The target is 5-carboxymethyl-2-hydroxymuconate isomerase from Rhodobacterales, possibly just one domain of it. The site is a largely helical surface with a few adjoining loop residues, and the binder is an antibody Fv.

Target sequence: MPHIVIEHSKGLENSHDLQALCDRLWDVFAAHASIKGPETVRVRTIATTASRIGVEPQTFAHATLLLLPGRDEATRGDLAKITLAALEEALPDVGSLTVRLSDLNPPYLKRML

Starting design: VH: EVQLVESGGGLIQPGGSLRLSCAASGLEVSLWFMHWVRQAPGKGLEWVSVLLGEDNIYYADSVKGRFTISRNNSKNTLYLQMNSLRAEDTAIYYCARDFARTLPSWGQGTLVTVSS VL: DIQMTQSPSSVSASVGDRVTITCRASQGISNYLAWYQQKPGKAPQLLIYAASKLHSGVPPRFSGSGSGTDFTLTITSLQPEDFASYYCQQMYSYEDVTFGGGTKVEIK

Here is the predicted structure of the unmutated complex.
Amino acid sequence: MPHIVIEHSKGLENSHDLQALCDRLWDVFAAHASIKGPETVRVRTIATTASRIGVEPQTFAHATLLLLPGRDEATRGDLAKITLAALEEALPDVGSLTVRLSDLNPPYLKRML
Amino acid sequence: EVQLVESGGGLIQPGGSLRLSCAASGLEVSLWFMHWVRQAPGKGLEWVSVLLGEDNIYYADSVKGRFTISRNNSKNTLYLQMNSLRAEDTAIYYCARDFARTLPSWGQGTLVTVSS
Amino acid sequence: DIQMTQSPSSVSASVGDRVTITCRASQGISNYLAWYQQKPGKAPQLLIYAASKLHSGVPPRFSGSGSGTDFTLTITSLQPEDFASYYCQQMYSYEDVTFGGGTKVEIK
Repeated sequence: MPHIVIEHSKGLENSHDLQALCDRLWDVFAAHASIKGPETVRVRTIATTASRIGVEPQTFAHATLLLLPGRDEATRGDLAKITLAALEEALPDVGSLTVRLSDLNPPYLKRML
Repeated sequence: EVQLVESGGGLIQPGGSLRLSCAASGLEVSLWFMHWVRQAPGKGLEWVSVLLGEDNIYYADSVKGRFTISRNNSKNTLYLQMNSLRAEDTAIYYCARDFARTLPSWGQGTLVTVSS
Repeated sequence: DIQMTQSPSSVSASVGDRVTITCRASQGISNYLAWYQQKPGKAPQLLIYAASKLHSGVPPRFSGSGSGTDFTLTITSLQPEDFASYYCQQMYSYEDVTFGGGTKVEIK
């Protein structure tokens, strides 16, 4: 039940194709062997209203990979690397790109149409 | 800077086998969906195969059962094993990197000629 | 397989002309349509993705439109470097990737 949430500095949505980034990440996660039920993959971006970071330029994107627990460290690392690579391709001029995983701890409920 | 360099093409008789290589630099092939696309002389582009992951591979119907896409991550190289070659397999073979269902990076191609 | 019908197969044009190339898919492909330019002896280069979005570095005289089944590539003022072959490509599914037959744009 992956959720990929990309928080980013204000303005990236005007200068970069964030929809292409979401489409790439959806395809990557949906095709990954560790993902059951590819129809459950969800990707989104969230523009922040204010930010400050420690590098120039003052732009960032931070992806949180919300996954059900149980994957080993090699698999988690692979998903993080793939995600960072997609961020680098879509956002080559952004000052800070970061990826982390976070577990979707039970209870996790869903309804699909 | 992304570079893809194909090699292994040449002249071969029908029924023969060749293995094409695509050496990558500026990207890790393990992190990207990778395609093979071919072009017969004077003709259009024809998709051949995509590697999405080790257990997630698709082939065009025209090559299914004869061609095998694979990679070696430690050598950063994509492969196309071509068996039971036919005259209609004569083409320039390109490797290409996928991004969001498009092919923004291509190699320069390697020529395969299948003829008696 | 989703068939891509591209027309015309060739067009003769002069510098400054407007050139229009069409592709029709045999079934709906949403906006999963790309356009490529290929010069003789060279690999294809991506021009347009998602039916209408310009790839980085592509001049604004190129534009794409359409969705579903009918798609168009337009060059609004043909330049000498634009004499090339053009291909559409659908990738609605990774199981079935197909290109149009190509359009050769030649100097008149």

All structures here, and all calls on whether binding rises, falls or holds, are computed rather than measured. H: and L: mark the antibody's heavy and light chains, each numbered sequentially, and residues without a prefix belong to the target. Each mutant is built on and compared with the best design so far, the incumbent.

## Mutant 1: H:Pro104Ala

H:Pro104, in CDR-H3, makes no steady contact with the target. The H:Pro104Ala complex is predicted to hold together less tightly than the incumbent, so proline stays. The mutant has no reliable pose to explain this, though proline's rigid ring may help shape the loop.

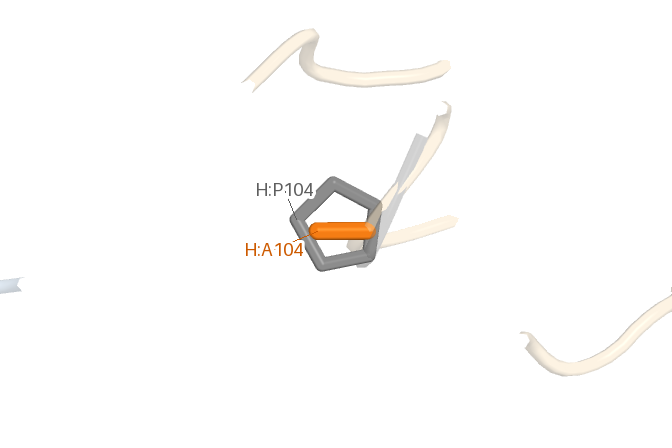
H:Pro104Ala, with the old side chain gray and the new one orange; target residues, blue in these close-ups, are too distant to appear. Throughout, dashed lines are the polar contacts of just the one model drawn; only those that persist from model to model count as bonds in the text.

## Mutant 2: L:Tyr94Phe

L:Tyr94, in CDR-L3, rests against Asp27. This variant is a keeper: it is predicted to bind better and becomes the incumbent. Phenylalanine lies against the same aspartate, so the ring seems to be the useful part. Dropping the hydroxyl may spare the cost of burying a polar group without a good partner.

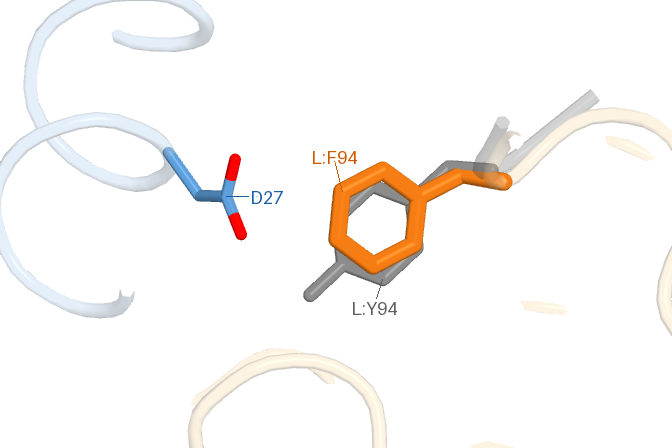
L:Tyr94Phe beside Asp27.

## Mutant 3: L:Lys53Val

L:Lys53, in CDR-L2, forms a salt bridge with the loop residue Asp17. Think of L:Lys53Val as a large downgrade to predicted binding, and it is discarded. Its placement on the target is uncertain, but a short, neutral valine cannot supply that charge pair.

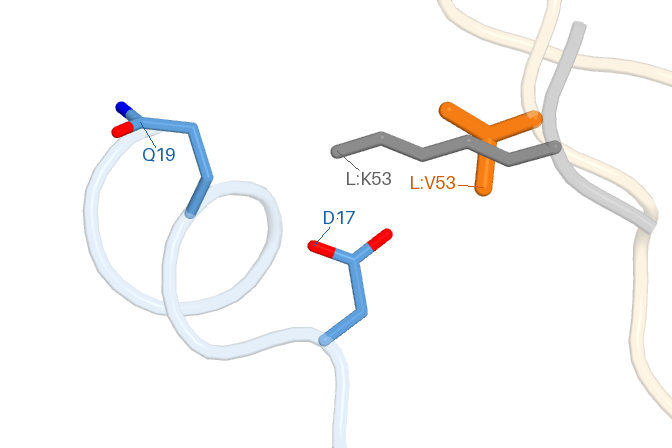
L:Lys53Val with Asp17 and Gln19.

## Mutant 4: H:Arg101Asn

H:Arg101, in CDR-H3, lies against Asp27 and forms a salt bridge with it. The computed verdict is that H:Arg101Asn weakens binding sharply, so arginine stays. No dependable pose emerges. Asparagine is polar, but probably lacks the reach and positive charge this aspartate calls for.

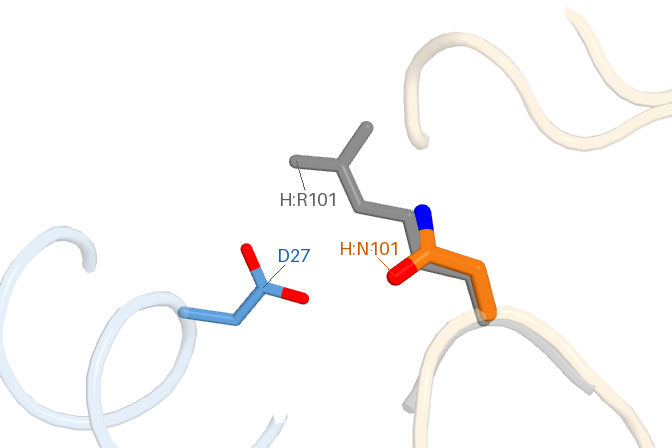
H:Arg101Asn near Asp27, laid onto the incumbent's pose.

## Mutant 5: H:Leu31Asn

H:Leu31, in CDR-H1, nestles against Lys81, Ile82 and Ala85, while its backbone hydrogen-bonds to Arg24. Here's the deal with H:Leu31Asn: it is expected to bind far worse and is dropped. The model cannot place it with confidence. An amide is probably a poor match for the greasy patch formed by isoleucine, alanine and the lysine's carbon chain.

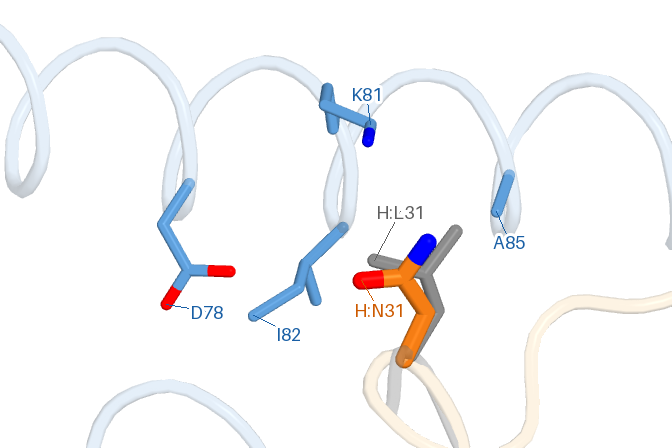
H:Leu31Asn with Asp78, Lys81, Ile82 and Ala85, laid onto the incumbent's pose.

## Mutant 6: H:Thr102Arg

H:Thr102, in CDR-H3, has no lasting contact with the target. According to the prediction, H:Thr102Arg binds better, and it takes over as incumbent. The arginine only grazes Ala20, which hardly explains the gain. Extra positive charge may suit a surface carrying Asp17, Asp23 and Asp27, but no new salt bridge appears.

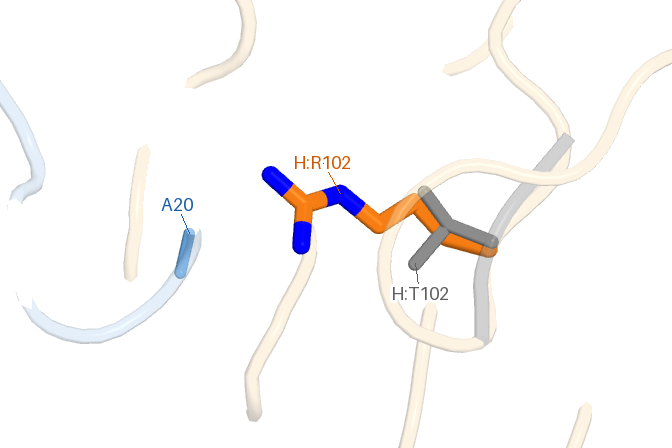
H:Thr102Arg beside Ala20.

## Mutant 7: L:Lys53Arg

In this incumbent, L:Lys53 both leans on Asp17 and pairs with its charge. The L:Lys53Arg complex is modelled as less tight, so lysine stays. Arginine keeps the salt bridge but loses the close packing. Charge alone seems insufficient, and lysine's slimmer tip may fit better.

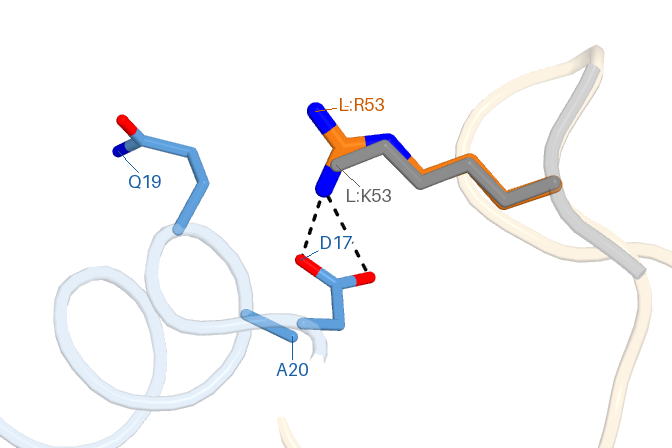
L:Lys53Arg with Asp17, Gln19 and Ala20.

## Mutant 8: H:Arg101Asp

H:Arg101 still holds its salt bridge to Asp27. This variant is one to drop, with far worse predicted binding. There is no trustworthy pose, but the edit would replace an attractive pair with two like charges. Together with the asparagine result, that suggests the position needs a long, positive side chain.

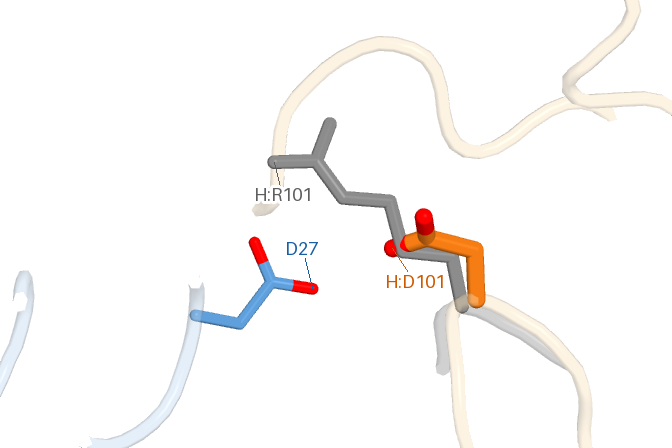
H:Arg101Asp near Asp27, laid onto the incumbent's pose.

## Mutant 9: H:Phe99Asn

H:Phe99, in CDR-H3, presses against Ala20, Arg24 and Glu89. Think of H:Phe99Asn as a major step down in computed binding, leaving the incumbent in place. Asparagine only brushes Arg24 and Glu89. Although both are charged, their side chains also offer hydrocarbon surface, which a broad ring probably covers much better than a small amide.

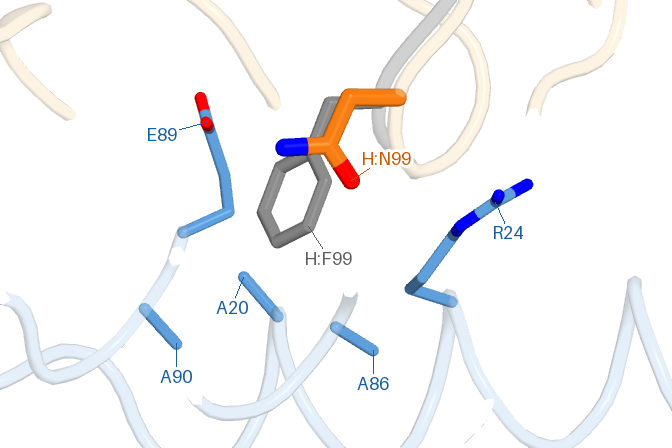
H:Phe99Asn among Ala20, Arg24, Ala86, Glu89 and Ala90.

## Mutant 10: L:Lys53Val

This edit returns, now on a design carrying H:Arg102, where L:Lys53 has both packing and a salt bridge with Asp17. The prediction is that it weakens binding, plainly but by a smaller margin than before, and it is again set aside. Valine makes only glancing contact with Asp17, consistent with a need for lysine's length and charge.

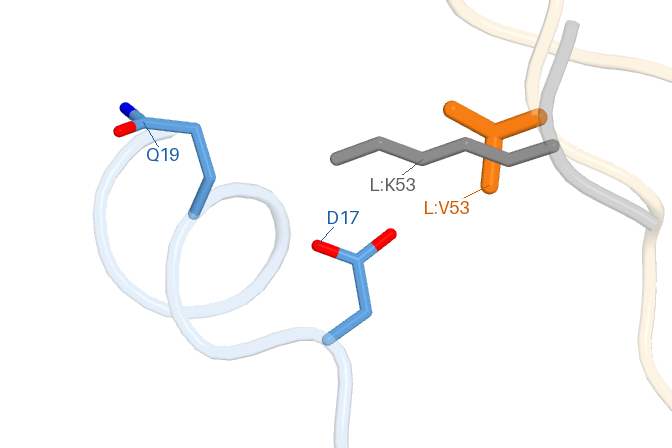
L:Lys53Val with Asp17 and Gln19.

## Mutant 11: L:Val97Leu

L:Val97, in CDR-L3, makes no steady target contact. Here's the deal with L:Val97Leu: its predicted binding is much worse, so valine stays. Leucine does not engage the target either, and H:Ala100 even gains contact with Ala20. The contacts do not explain the loss, though a larger side chain might disturb the antibody's own loop packing.

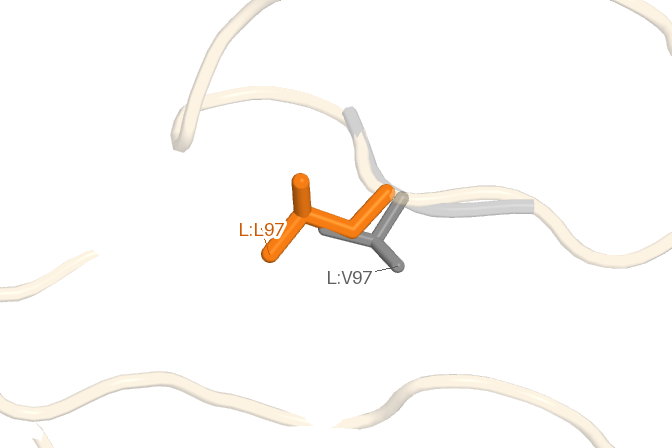
L:Val97Leu, with no target residue close enough to be drawn.

## Mutant 12: H:Phe99Trp

H:Phe99 sits against Ala20, Arg24 and Glu89. According to the prediction, H:Phe99Trp binds about as well as the incumbent, which is retained. Tryptophan keeps Arg24 and Glu89 and trades Ala20 for Leu21, Ala86 and Ala90. Meanwhile H:Ala100 picks up Ala20, and L:Lys53 loses its packing against Asp17. A larger aromatic seems to fit, but the wider footprint brings no net gain.

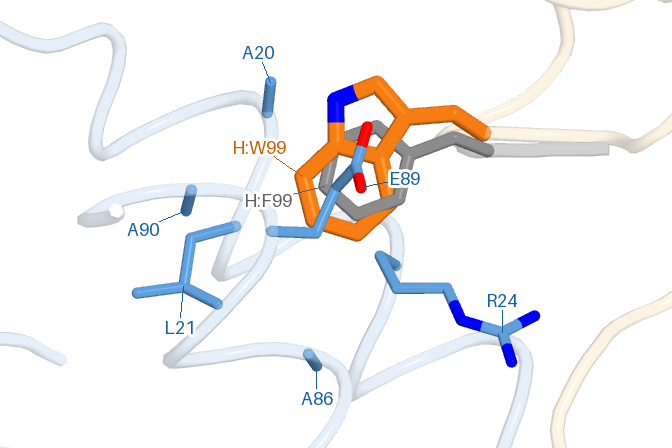
H:Phe99Trp among Ala20, Leu21, Arg24, Ala86, Glu89 and Ala90.

## Mutant 13: H:Ala100Thr

H:Ala100, in CDR-H3, tucks against Arg24. The H:Ala100Thr complex is predicted to be far weaker than the incumbent and is not carried forward. Its binding geometry is unresolved. One plausible reading is that the loop runs too close to the helix to admit a branched side chain.

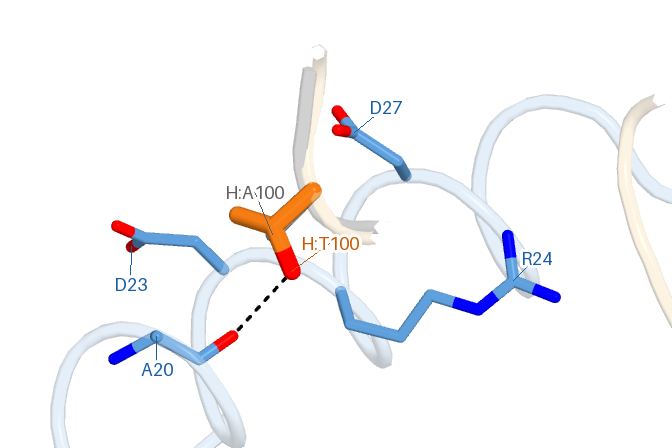
H:Ala100Thr with Ala20, Asp23, Arg24 and Asp27.

## Mutant 14: H:Phe99His

The ring of H:Phe99 covers Ala20, Arg24 and Glu89. This variant goes in the discard pile, with far poorer modelled binding. It yields no convincing pose. Histidine is aromatic, but smaller and more polar than phenylalanine or tryptophan, so size and hydrophobicity probably matter more than simply having a ring.

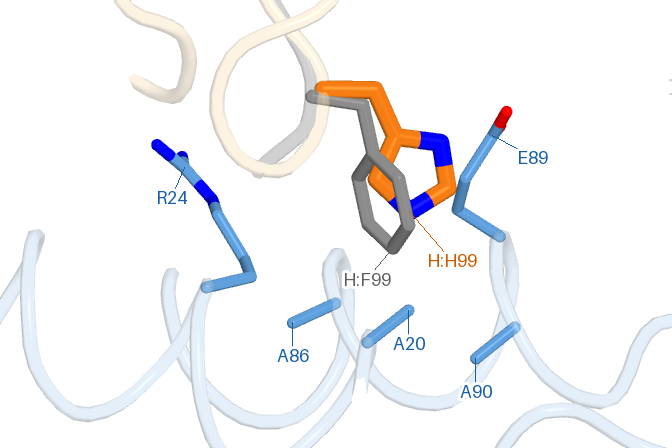
H:Phe99His among Ala20, Arg24, Ala86, Glu89 and Ala90, laid onto the incumbent's pose.

## Mutant 15: H:Leu31Phe

H:Leu31 contacts Lys81, Ile82 and Ala85, with a backbone hydrogen bond to Arg24. Think of H:Leu31Phe as a downgrade in expected binding, so leucine stays. Phenylalanine preserves all those contacts, but the salt bridge from H:Glu28 to Lys81 disappears. The patch seems to tolerate a hydrophobe better than asparagine, while extra bulk may disturb the neighboring charge pair.

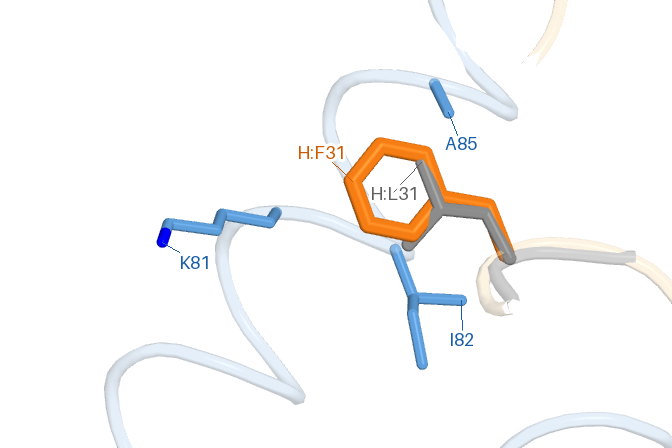
H:Leu31Phe with Lys81, Ile82 and Ala85.

## Mutant 16: H:Gly53Phe

H:Gly53, in CDR-H2, has no side chain and no steady target contact. The calculation says H:Gly53Phe strengthens binding, making it the new incumbent. The ring settles against Ala31, His32 and Ile82. It probably helps by covering a fairly nonpolar patch that glycine leaves open.

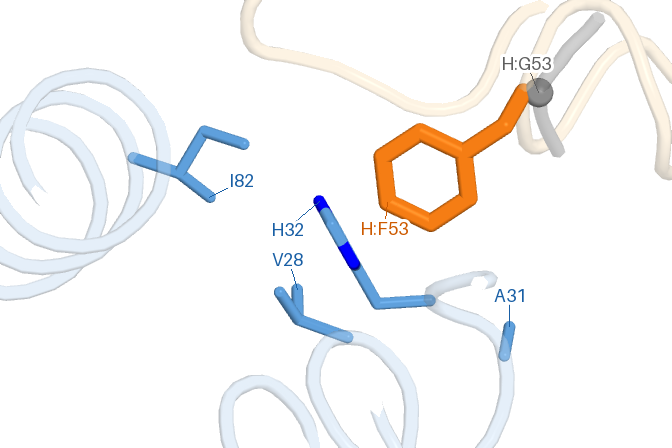
H:Gly53Phe with Val28, Ala31, His32 and Ile82.

## Mutant 17: H:Phe99Arg

H:Phe99 now rests on Arg24 and Glu89. Here's the deal with H:Phe99Arg: it is predicted to bind far worse and is rejected. No firm pose is found. Arginine could in principle pair with Glu89, but it would also sit near the positive Arg24 and give up the hydrophobic ring common to both tolerated residues.

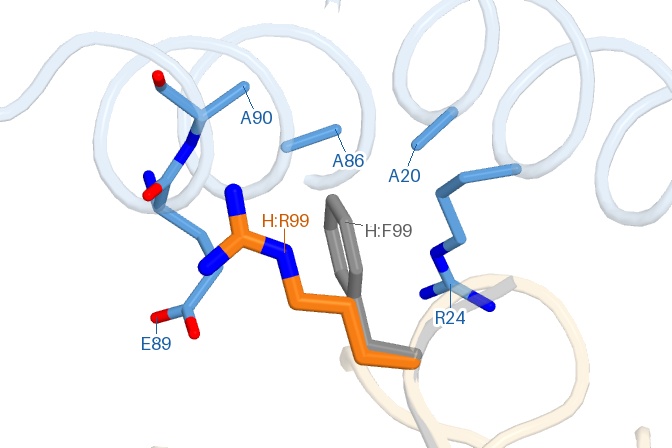
H:Phe99Arg among Ala20, Arg24, Ala86, Glu89 and Ala90, laid onto the incumbent's pose.

## Mutant 18: H:Asp55Glu

H:Asp55, in CDR-H2, just skims Ala33. According to the prediction, H:Asp55Glu binds much worse, so the incumbent stands. Glutamate skims Ala33 too, but neighboring H:Asn56 loses its hydrogen bond to the Ala31 backbone. The shorter aspartate may help hold the loop in position for that bond.

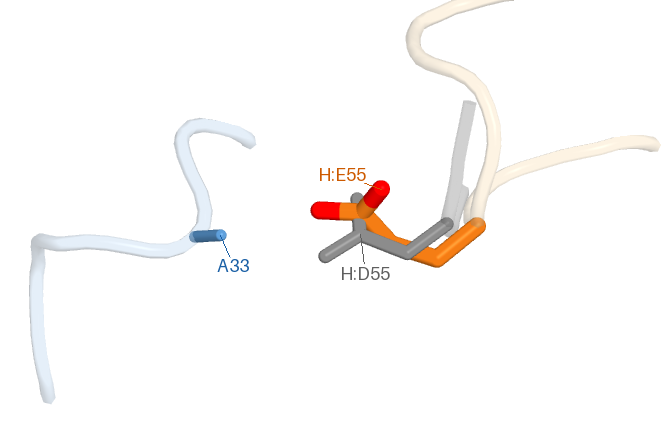
H:Asp55Glu beside Ala33.

## What this target wants

The best design combines L:Tyr94Phe, H:Thr102Arg and H:Gly53Phe. It is predicted to bind far better than the start, with a confidently modelled interface.

Final design: VH: EVQLVESGGGLIQPGGSLRLSCAASGLEVSLWFMHWVRQAPGKGLEWVSVLLFEDNIYYADSVKGRFTISRNNSKNTLYLQMNSLRAEDTAIYYCARDFARRLPSWGQGTLVTVSS VL: DIQMTQSPSSVSASVGDRVTITCRASQGISNYLAWYQQKPGKAPQLLIYAASKLHSGVPPRFSGSGSGTDFTLTITSLQPEDFASYYCQQMYSFEDVTFGGGTKVEIK

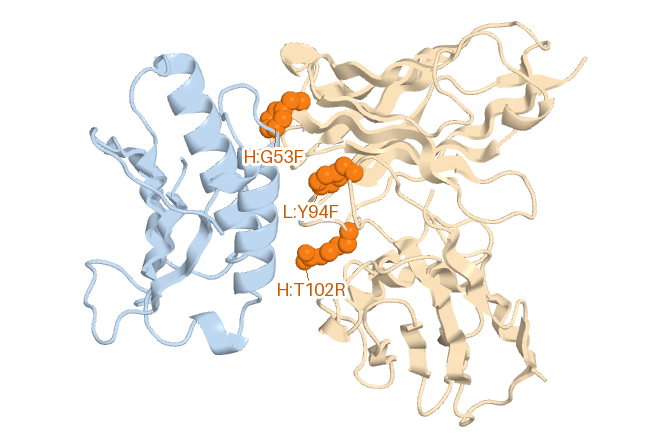
The final complex, with the target pale blue, the binder pale orange and side chains that differ from the start as orange spheres.

The predictions favor specific charge pairs: H:Arg101 with Asp27, and L:Lys53 with Asp17, where even arginine falls short. H:Arg97 with Glu89 and H:Glu28 with Lys81 add further salt bridges, though neither position was edited. Arginine is also preferred to threonine at H:102, for unclear reasons.

For packing, they favor phenylalanine or tryptophan at H:99 over Arg24 and Glu89, leucine at H:31 against Lys81, Ile82 and Ala85, phenylalanine at H:53 by Ala31, His32 and Ile82, and phenylalanine at L:94 against Asp27. H:Trp32, H:Phe33 and L:Tyr49 contribute further aromatic contacts that remain untested.

They argue against polar replacements at H:31 and H:99, against removing or reversing the charges that face the aspartates, and against extra bulk at H:Leu31 and H:Ala100. They also favor keeping H:Asp55, H:Pro104 and L:Val97, which have little or no target contact but may support the loops that do the binding.